Researcher: This site mixes acidic and basic side chains with exposed tyrosines, across helices and loops. How does an antibody satisfy those charges while finding enough surface to pack against?

The target is a DUF732 domain-containing protein from Gordonia: MLATMALGAGLLVGTGQSSAITVAEQAFVNKARTLPTAAWPNSRYTTDAEMVAGGYRACGVMDRHADTQIAERVFYNPDGSYQPAYEQRLFLLYATQDLCPRHAYRYEKF

The starting antibody Fv is: VH: EVQLVESGGGLVQPGGSLRLSCAASEFTFSGYPMSWVRQAPGKGLEWVSVILVGGSKYYADSVKGRFTISRDNSKNTLYLQMNSLRAEDTGVYYCARHKLGAFEYWGQGTLVTVSS VL: DIQMTQSPSSLSASVGDRVTITCQASQDIYDDLNWYQQKPGKAPKLLIFDVTNLQTGVPSRFSASGSGTDFTFTISSLQPEDIATYYCHQAGSDEETFGQGTRLEIK

Here is the predicted structure of the unmutated complex.
């Protein structure tokens, strides 16, 4: 019964959707994909789920660190390099808009 | 190797102004948050101000409204404009480059003396 | 802002002794705590960042631990070249602060 009611055209996303991203997560992904890949914390994101995880990692950094450290800690490469760019701040903005609205007031402080 | 060289310190009367400079070399200056840290003679370290890569600025309460941090990325130079100077502003002023919130590289410092 | 209380303010110890310095933050700073060494007439030198991470080139006799509000810095076997003042530094708020320093001398 419930599975058949989920089979509408918009519901063909289907009963196995426990791994599907939310509407808010999709909004984040759509905005983040307008950025150059160098503006992502990991330029090798290949799936929407990987990008959403990157956005939530940025939210976690915001939960634990002062404004003065957010960009550096989100975009710090494993080899110790750091390549800041304006578009990295847009990645943070998009994460705050759709994934962690509790931090939206902080964007101009990064 | 990373180099930071402060200049512009000197003797000034209370109420006066100075502008400190920090010349940076051997790294991509525009890519790092930069801070000023001061030390009164015989006293401990006091953080003064930071400027972030995006241009956001933060100040210690003791200097808010009197000091302005700025940077010129085309000249690889950090500045501190100090106005309405007081005797308690006397000290050695260091510029520092950030590493995950810590101060990894420091200049040699420049002495500011505020005295009648 | 966040007050950092560093203890002791001065310390005298013999070569080979274990030295411990503590810092206490007035509020939770998570792991945003760093340690510096300053020798007379010199700029400070970063020893340890993010509570436990040893800066490149710093001897392994230096270590630190803690979280939240209570932090400890240790020299496992004091050497003559360790004569200096040591500072903790919190970056867990937008207004950063240092401890008042611990002056370390050799007996």
């Amino acid at each position: 019964m419930l599975a058949t009611m989920a089979l509408g055209a918009g519901l063909l996303v289907g009963t196995g959707q426990s791994s599907a991203i939310t509407v808010a997560e999709q909004a984040f992904v759509n905005k983040a994909r307008t950025l150059p890949t160098a503006a992502w914390p990991n330029s090798r994101y290949t799936t929407d789920a990987e990008m959403v995880a990157g956005g939530y990692r940025a939210c976690g950094v915001m939960d634990r660190h002062a404004d003065t450290q957010i960009a550096e800690r989100v975009f710090y490469n494993p080899d110790g390099s750091y390549q800041p760019a304006y578009e990295q701040r847009l990645f943070l903005l998009y994460a705050t808009q759709d994934l962690c609205p509790r931090h939206a007031y902080r964007y101009e402080k990064f | 190797e990373v180099q930071l060289v402060e200049s512009g310190g000197g003797l000034v009367q209370p109420g006066g102004s100075l502008r400190l400079s920090c010349a940076a070399s051997e790294f991509t200056f525009s890519g790092y948050p930069m801070s000023w840290v001061r030390q009164a003679p015989g006293k401990g370290l006091e953080w003064v101000s930071v400027i972030l890569v995006g241009g956001s600025k933060y100040y210690a309460d003791s200097v808010k409204g009197r000091f302005t941090i700025s940077r010129d990325n085309s000249k690889n130079t950090l500045y501190l404009q100090m106005n309405s100077l007081r005797a308690e502003d006397t000290g050695v002023y260091y510029c520092a480059r950030h590493k995950l919130g810590a101060f990894e590289y420091w200049g040699q410092g420049t002495l500011v003396t505020v005295s009648s | 802002d966040i007050q950092m209380t560093q203890s002791p303010s001065s310390l005298s110890a013999s070569v080979g002794d274990r030295v411990t310095i503590t810092c206490q933050a007035s509020q939770d700073i998570y792991d945003d705590l760093n340690w510096y060494q300053q020798k007379p007439g010199k700029a400070p030198k970063l020893l340890i960042f993010d509570v436990t991470n040893l800066q490149t080139g710093v001897p392994s006799r230096f270590s630190a631990s803690g979280s939240g509000t209570d932090f400890t810095f240790t020299i496992s076997s004091l050497q003559p070249e360790d004569i200096a003042t040591y500072y903790c530094h919190q970056a867990g708020s937008d207004e950063e602060t240092f401890g008042q320093g611990t002056r370390l001398e050799i007996k």

Modeller: All structures and binding effects here are computed from models of the interface, not measured. Numbering is sequential along each chain. HC and LC mark the antibody's heavy and light chains, and unprefixed residues belong to the target.

Researcher: What comes of HC tyrosine 58 to asparagine with LC alanine 91 to glutamine?

Modeller: Predicted affinity is much lower than for the start, our running best. HC Tyr58 in CDR-H2 rests on Thr68 and hydrogen-bonds to the Lys109 backbone, while the backbone of LC Ala91 in CDR-L3 bonds to Gln69. The mutant has no reliable pose, so its contacts are unknown.

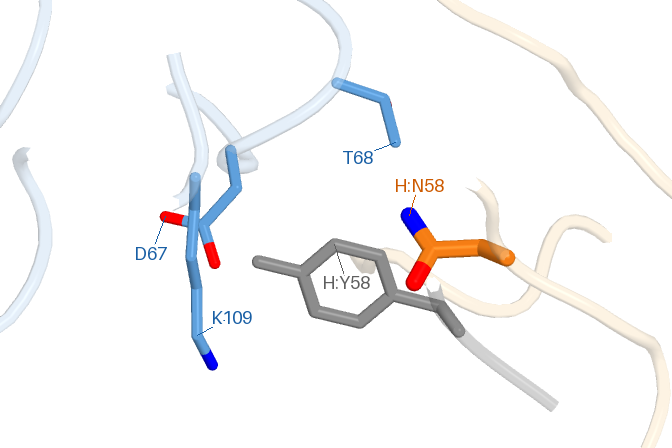
HC tyrosine 58 to asparagine near Asp67, Thr68 and Lys109, with the old side chain gray, the new orange and the target blue. Here and below, any dashes link polar atoms that lie close in one sampled model; some don't hold up in repeat predictions, and the text doesn't count them.

Researcher: And HC proline 33 to arginine with LC aspartate 32 to glutamine?

Modeller: The modelled interaction gets weaker. In CDR-H1, arginine forms a salt bridge with Glu72, which proline only grazes. In CDR-L1, glutamine keeps the hydrogen bond to His65 but reduces a salt bridge with Arg73 to a hydrogen bond. HC Leu100 also loses its backbone bond to Arg73, and these losses may outweigh the gain.

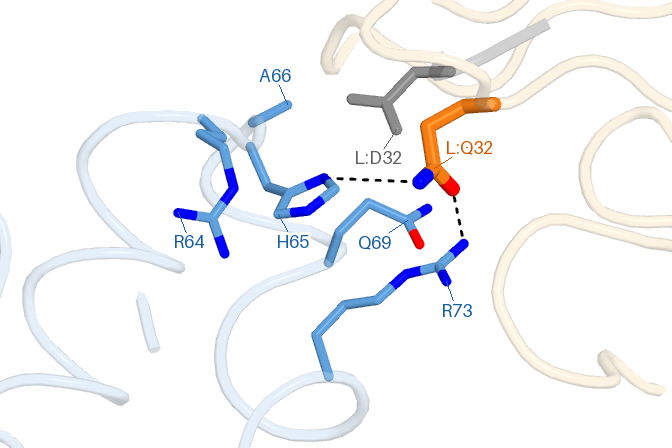
LC aspartate 32 to glutamine, with His65, Gln69 and Arg73.

Researcher: HC leucine 100 to isoleucine, with LC aspartate 32 to serine?

Modeller: This comes out behind in the prediction. In CDR-H3, isoleucine still lies against Arg73 and Tyr76, but gives up leucine's packing on Glu72 and backbone bond to Arg73. Serine reaches His65 but cannot form a salt bridge. Both changes loosen contact with Arg73, a plausible cost.

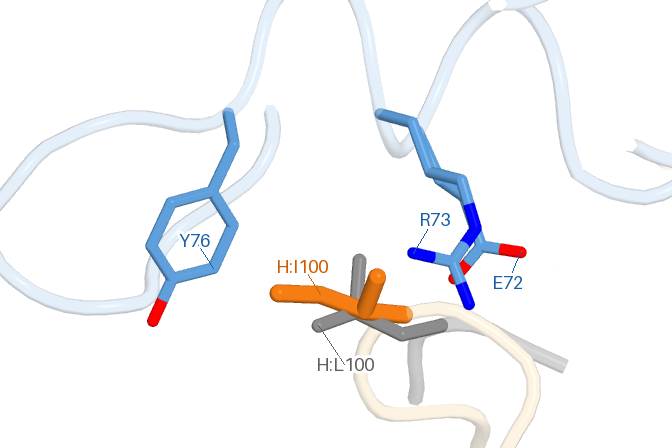
HC leucine 100 to isoleucine, with Glu72, Arg73 and Tyr76.

Researcher: How about HC glycine 31 to tyrosine and HC tyrosine 58 to threonine?

Modeller: The pair is computed to be unfavorable. The new CDR-H1 ring meets Gln83 where glycine has no steady partner, but threonine, perhaps too short, loses Thr68 and Lys109. The antibody shifts, dropping hydrogen bonds to Phe110 and Arg73.

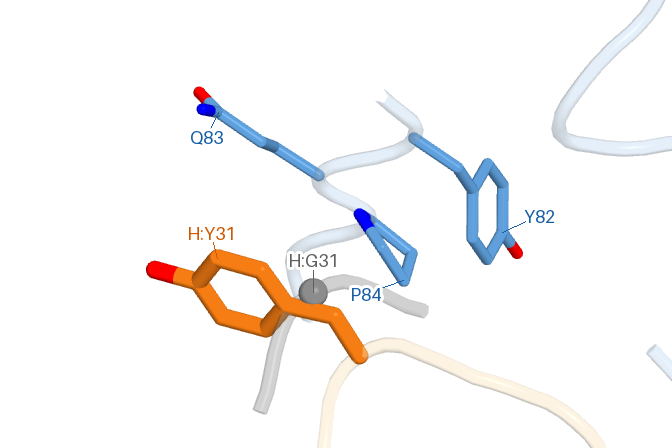
HC glycine 31 to tyrosine, with Tyr82, Gln83 and Pro84.

Researcher: HC leucine 52 to phenylalanine, with LC glycine 92 to lysine?

Modeller: The modelled interaction gets far weaker. HC Leu52 sits against Thr68, and LC Gly92 brushes Ala66. Both replacements are larger, so crowding is possible, but no trustworthy pose emerges to show it.

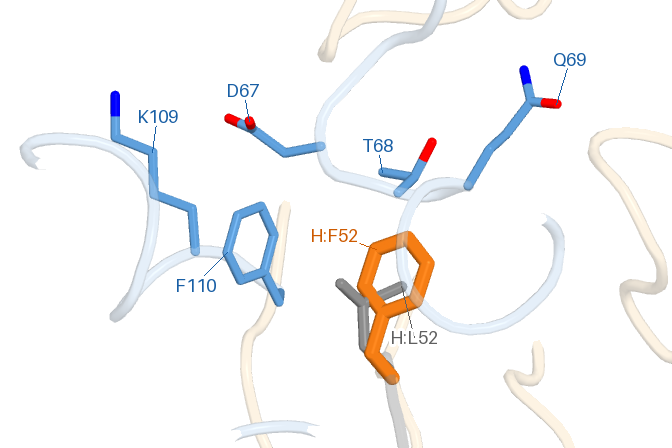
HC leucine 52 to phenylalanine, laid onto the earlier pose near Asp67, Thr68 and Gln69.

Researcher: What about HC glycine 54 to proline and HC leucine 100 to histidine?

Modeller: Predicted affinity is lower. Proline, which has no backbone NH, touches Arg89 without glycine's hydrogen bond to it. Histidine preserves the backbone bonds to Glu72 and Arg73 but stops packing against Glu72 and Tyr76, suggesting that leucine's nonpolar shape fits better.

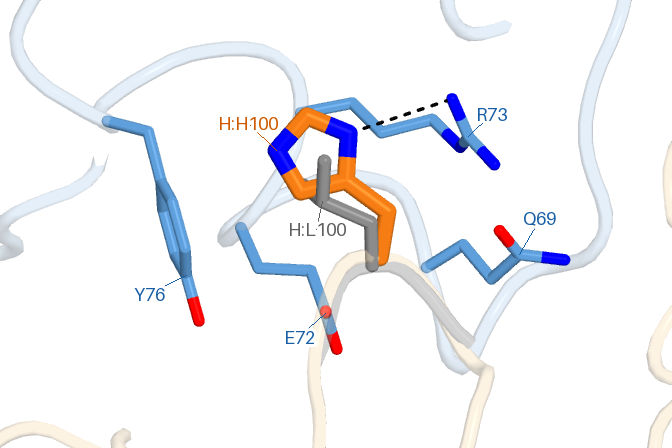
HC leucine 100 to histidine, with Glu72, Arg73 and Tyr76.

Researcher: HC tyrosine 58 to glutamate, with LC alanine 91 to isoleucine?

Modeller: In the prediction, this falls behind. Glutamate keeps none of the tyrosine's contacts, and isoleucine presses against Gln69 without alanine's backbone bond. The pose moves, and LC Asp32 trades its Arg73 salt bridge for a bond to the Ala66 backbone. Either change could be responsible.

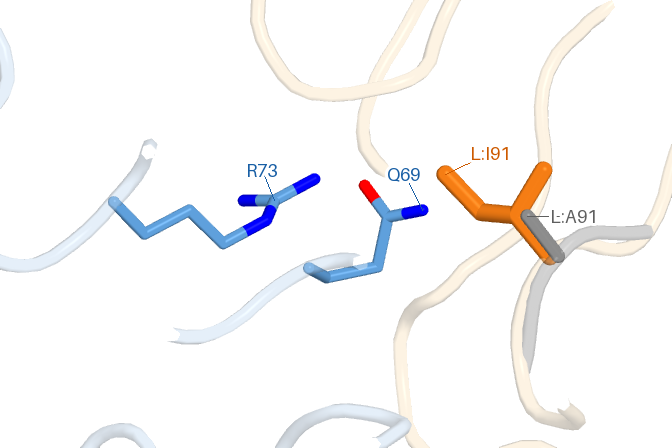
LC alanine 91 to isoleucine, with Gln69 and Arg73.

Researcher: HC glycine 54 to glutamate, with LC tyrosine 30 to arginine?

Modeller: The modelled interaction gets stronger, and this becomes the running best. Glutamate lies against Pro84, replacing glycine's bond to Arg89. Arginine covers His65 as well as the tyrosine's partner Arg64, despite the like charge of nearby Arg106.

The antibody settles differently, losing its bonds to Lys109 and Phe110 and the LC Asp32 salt bridge. In exchange, HC Gly31 bonds backbone to backbone with Tyr82, and HC Tyr32 bonds to the backbones of Asp79 and Ser81. That hold on the loop may explain the gain, though neither change can take sole credit.

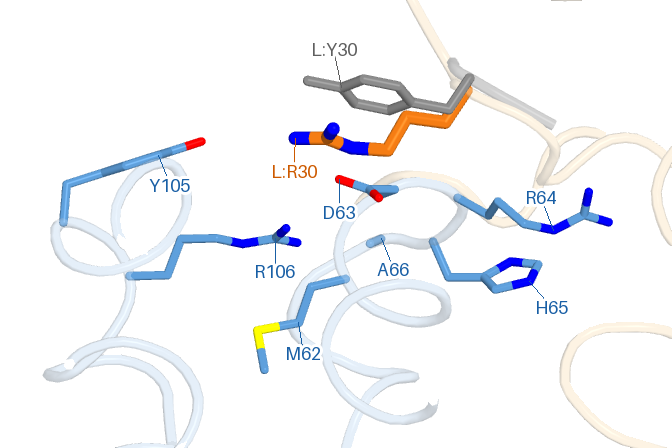
LC tyrosine 30 to arginine near Arg64, His65 and Arg106, with the old binder laid onto the new pose.

Researcher: From there, LC arginine 30 to glycine and LC aspartate 31 to glycine?

Modeller: Predicted affinity is far lower. The backbone bond from LC 31 to Arg64 survives, but packing against Arg64 and His65 largely disappears and the pose shifts. Glycines remove surface and add flexibility, and both probably hurt.

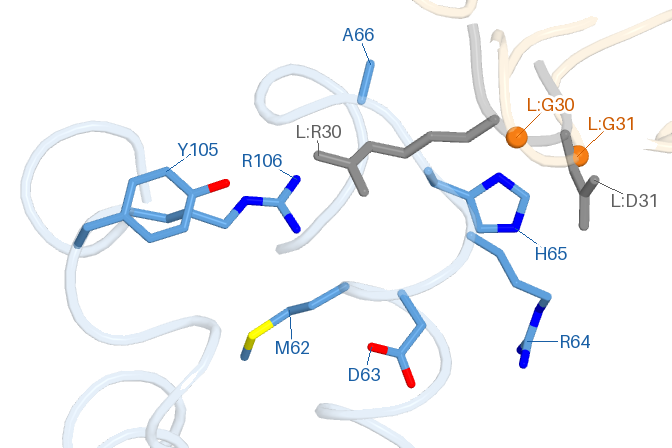
LC arginine 30 and aspartate 31 to glycine, with Arg64 and His65.

Researcher: HC glycine 31 to glutamate, with LC aspartate 94 to arginine?

Modeller: Together they are computed to be unfavorable. Glutamate touches Ser81 but forfeits the backbone bond to Tyr82, and the contacts of HC Tyr32 with the Ser81 backbone and HC Tyr58 with Thr68 lapse. LC 94 only skims Thr68 either way, so the disturbed CDR-H1 seems the likelier cause.

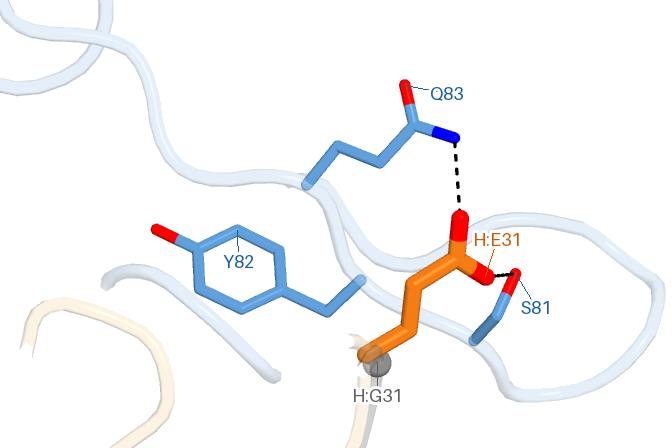
HC glycine 31 to glutamate, with Ser81, Tyr82 and Gln83.

Researcher: HC proline 33 to glutamate, with LC aspartate 31 to serine?

Modeller: This comes out far behind in the prediction. HC Pro33 now rests on Glu72, and LC Asp31 on Arg64. An acid beside Glu72 could be repelled, and serine removes a negative charge near Arg64, but without a dependable pose these remain guesses.

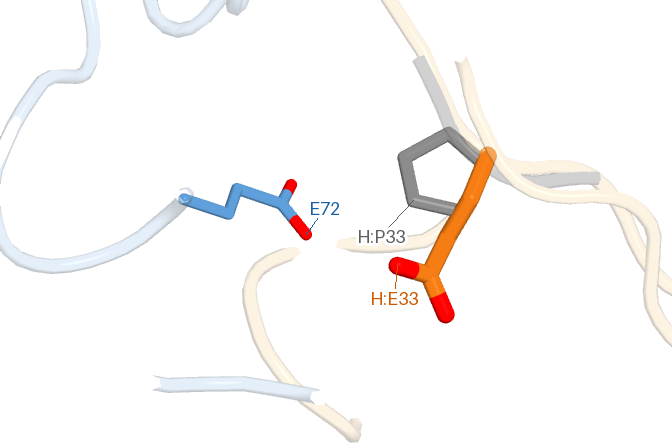
HC proline 33 to glutamate, laid onto the earlier pose beside Glu72.

Researcher: LC alanine 91 to asparagine, with LC serine 93 to leucine?

Modeller: The modelled interaction gets weaker. Asparagine keeps the backbone bond to Gln69 and adds a side-chain bond, while leucine, like serine, hardly reaches Ala66. HC Tyr32 loses its bond to Ser81, but the contacts don't clearly explain the decline.

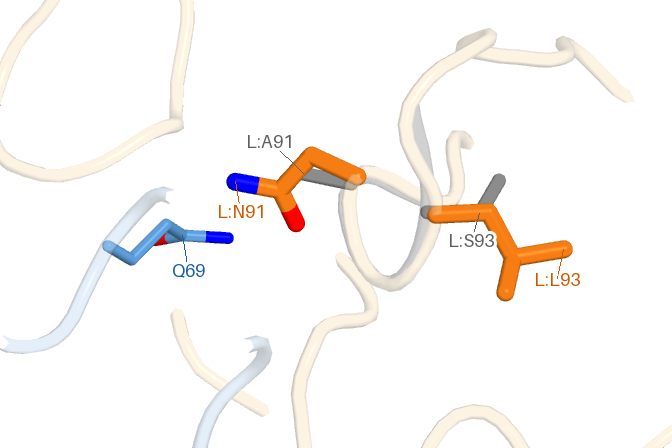
LC alanine 91 to asparagine and serine 93 to leucine, with Gln69.

Researcher: HC tyrosine 32 to phenylalanine, with LC arginine 30 to leucine?

Modeller: Predicted affinity is essentially unchanged, so the running best stays. Phenylalanine loses the hydroxyl's bonds to Asp79 and Ser81 but still covers Gly80 and Ser81. Leucine takes over arginine's packing on Arg64 and His65. Shape may matter more than polarity at both positions, unless opposing effects cancel.

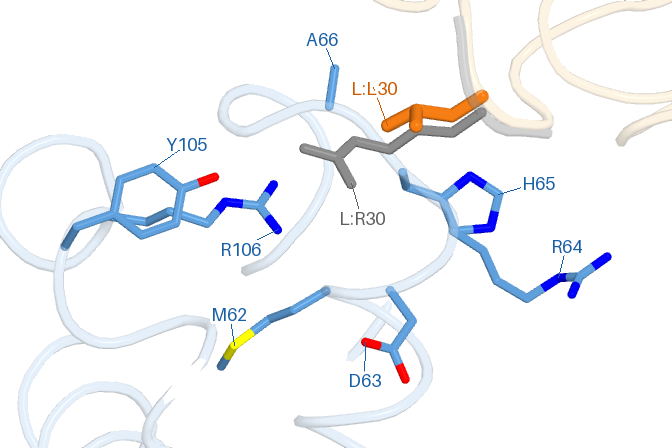
LC arginine 30 to leucine, with Arg64, His65 and Arg106.

Researcher: LC alanine 91 to glutamine, with LC serine 93 to tyrosine?

Modeller: The prediction puts this behind. Glutamine loses alanine's backbone bond to Gln69, and LC Asp32 loses its own bond to that residue. Tyrosine scarcely meets Ala66, so the added bulk seems to disturb Gln69 for little return.

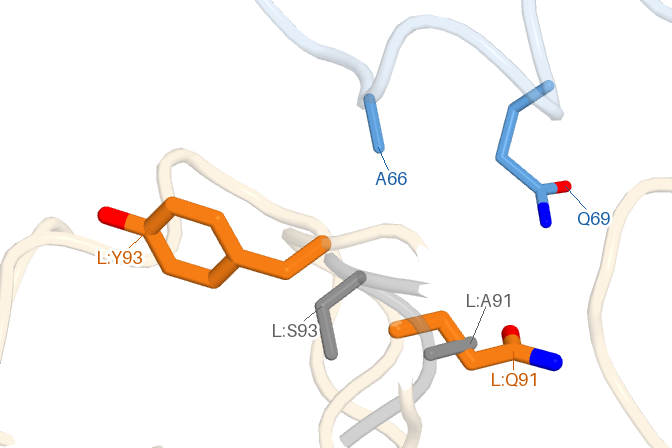
LC alanine 91 to glutamine and serine 93 to tyrosine, with Ala66 and Gln69.

Researcher: LC aspartate 32 to threonine, with LC alanine 91 to glutamine?

Modeller: Predicted affinity is lower. LC Asp32 hydrogen-bonds to His65, Gln69 and the Ala66 backbone, whereas threonine merely leans on His65. Glutamine bonds to Gln69 through its side chain instead of its backbone, apparently too little to replace that network.

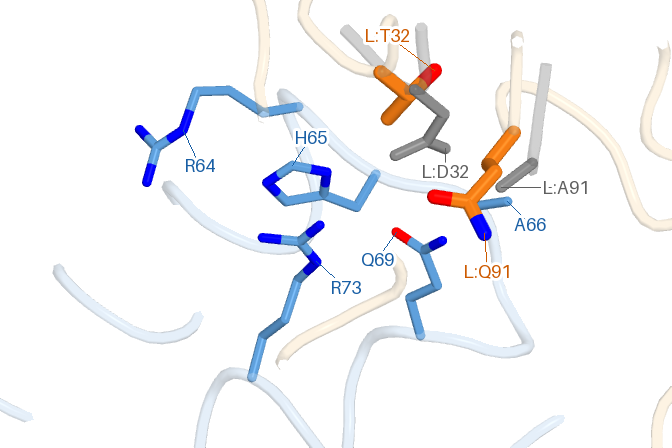
LC aspartate 32 to threonine and alanine 91 to glutamine, with His65, Ala66 and Gln69.

Researcher: HC glycine 101 to serine, with LC aspartate 32 to glutamate?

Modeller: These are computed to be strongly unfavorable, and no convincing pose results. HC Gly101 lies just within reach of Gln69 and Arg73, possibly with little spare room. Glutamate keeps the charge, but its length might misplace the carboxylate beside His65 and Gln69.

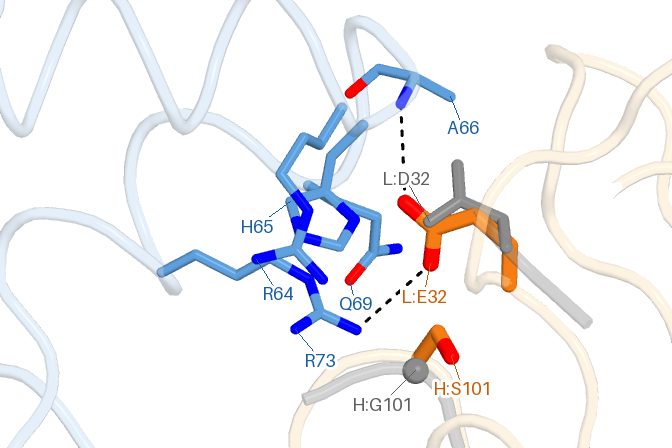
LC aspartate 32 to glutamate and HC glycine 101 to serine, with His65, Gln69 and Arg73.

Researcher: HC glycine 31 to aspartate, with HC valine 53 to isoleucine?

Modeller: The modelled interaction gets much weaker. Aspartate keeps the Tyr82 backbone bond and adds contacts with Ser81 and Gln83, while isoleucine sits on Tyr82 and Pro84 as valine does. However, HC Tyr32 loses its bonds to the loop and its packing on Gly80, so displacing that ring may be the cost.

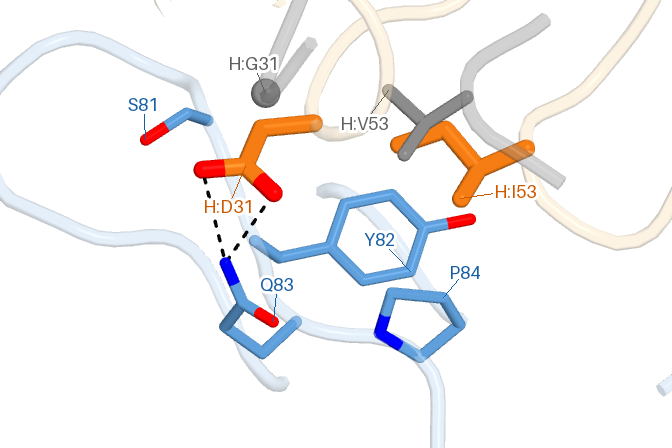
HC glycine 31 to aspartate and valine 53 to isoleucine, with Ser81, Tyr82, Gln83 and Pro84.

Researcher: HC tyrosine 32 to phenylalanine, with LC aspartate 31 to glutamate?

Modeller: This comes out ahead in the prediction and becomes the running best. Phenylalanine again sheds the hydroxyl's bonds and stays on Gly80 and Ser81. Glutamate retains aspartate's packing and backbone bond with Arg64. HC Leu100 regains Tyr76, but it does so in several losing mutants too, so the contacts leave the gain unexplained.

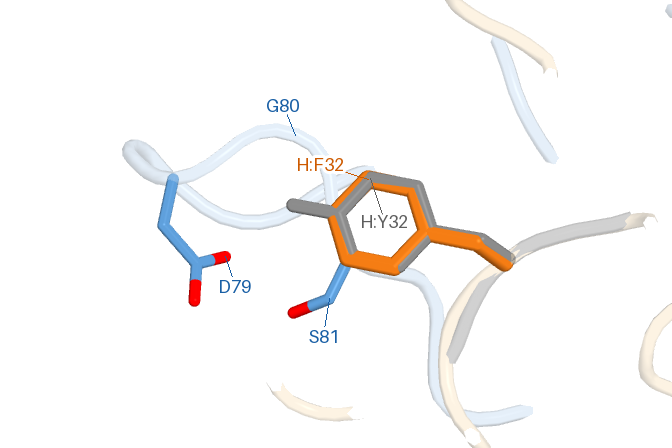
HC tyrosine 32 to phenylalanine, with Asp79, Gly80 and Ser81.

Researcher: Which design is best overall?

Modeller: That one, carrying HC Phe32, HC Glu54, LC Arg30 and LC Glu31. Its predicted affinity is far higher than the start's, with moderate confidence in the interface.

Its sequence is: VH: EVQLVESGGGLVQPGGSLRLSCAASEFTFSGFPMSWVRQAPGKGLEWVSVILVEGSKYYADSVKGRFTISRDNSKNTLYLQMNSLRAEDTGVYYCARHKLGAFEYWGQGTLVTVSS VL: DIQMTQSPSSLSASVGDRVTITCQASQDIREDLNWYQQKPGKAPKLLIFDVTNLQTGVPSRFSASGSGTDFTFTISSLQPEDIATYYCHQAGSDEETFGQGTRLEIK

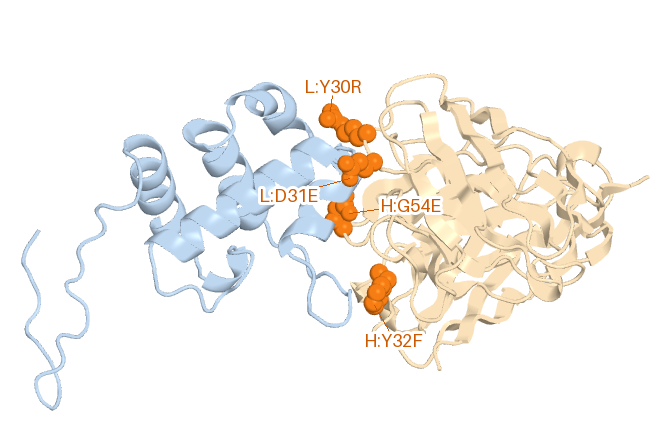
The whole final complex, with the target pale blue, the binder pale orange and the changed side chains as orange spheres.

Researcher: So what does this target want from a binder?

Modeller: Around Arg64 and His65, the predictions favor a substantial side chain at LC 30 and an acid at LC 31. They favor aspartate at LC 32 for its hydrogen bonds, and a small alanine at LC 91 with its backbone on Gln69. Arg73 pairs with LC Asp50 and, along with Glu72 and Tyr76, supports HC Leu100. HC Pro33 rests on Glu72 and HC Tyr58 on Thr68. The loop from Gly80 to Pro84 suits glycine at HC 31, an aromatic ring at HC 32, and packing from HC Val53 and HC Glu54.

The predictions argue against stripping CDR-L1 of side chains, enlarging HC Gly31 or LC Ala91, and adding hydrogen bonds at the expense of neighboring contacts. Since the changes come in pairs, each single-position preference remains an inference.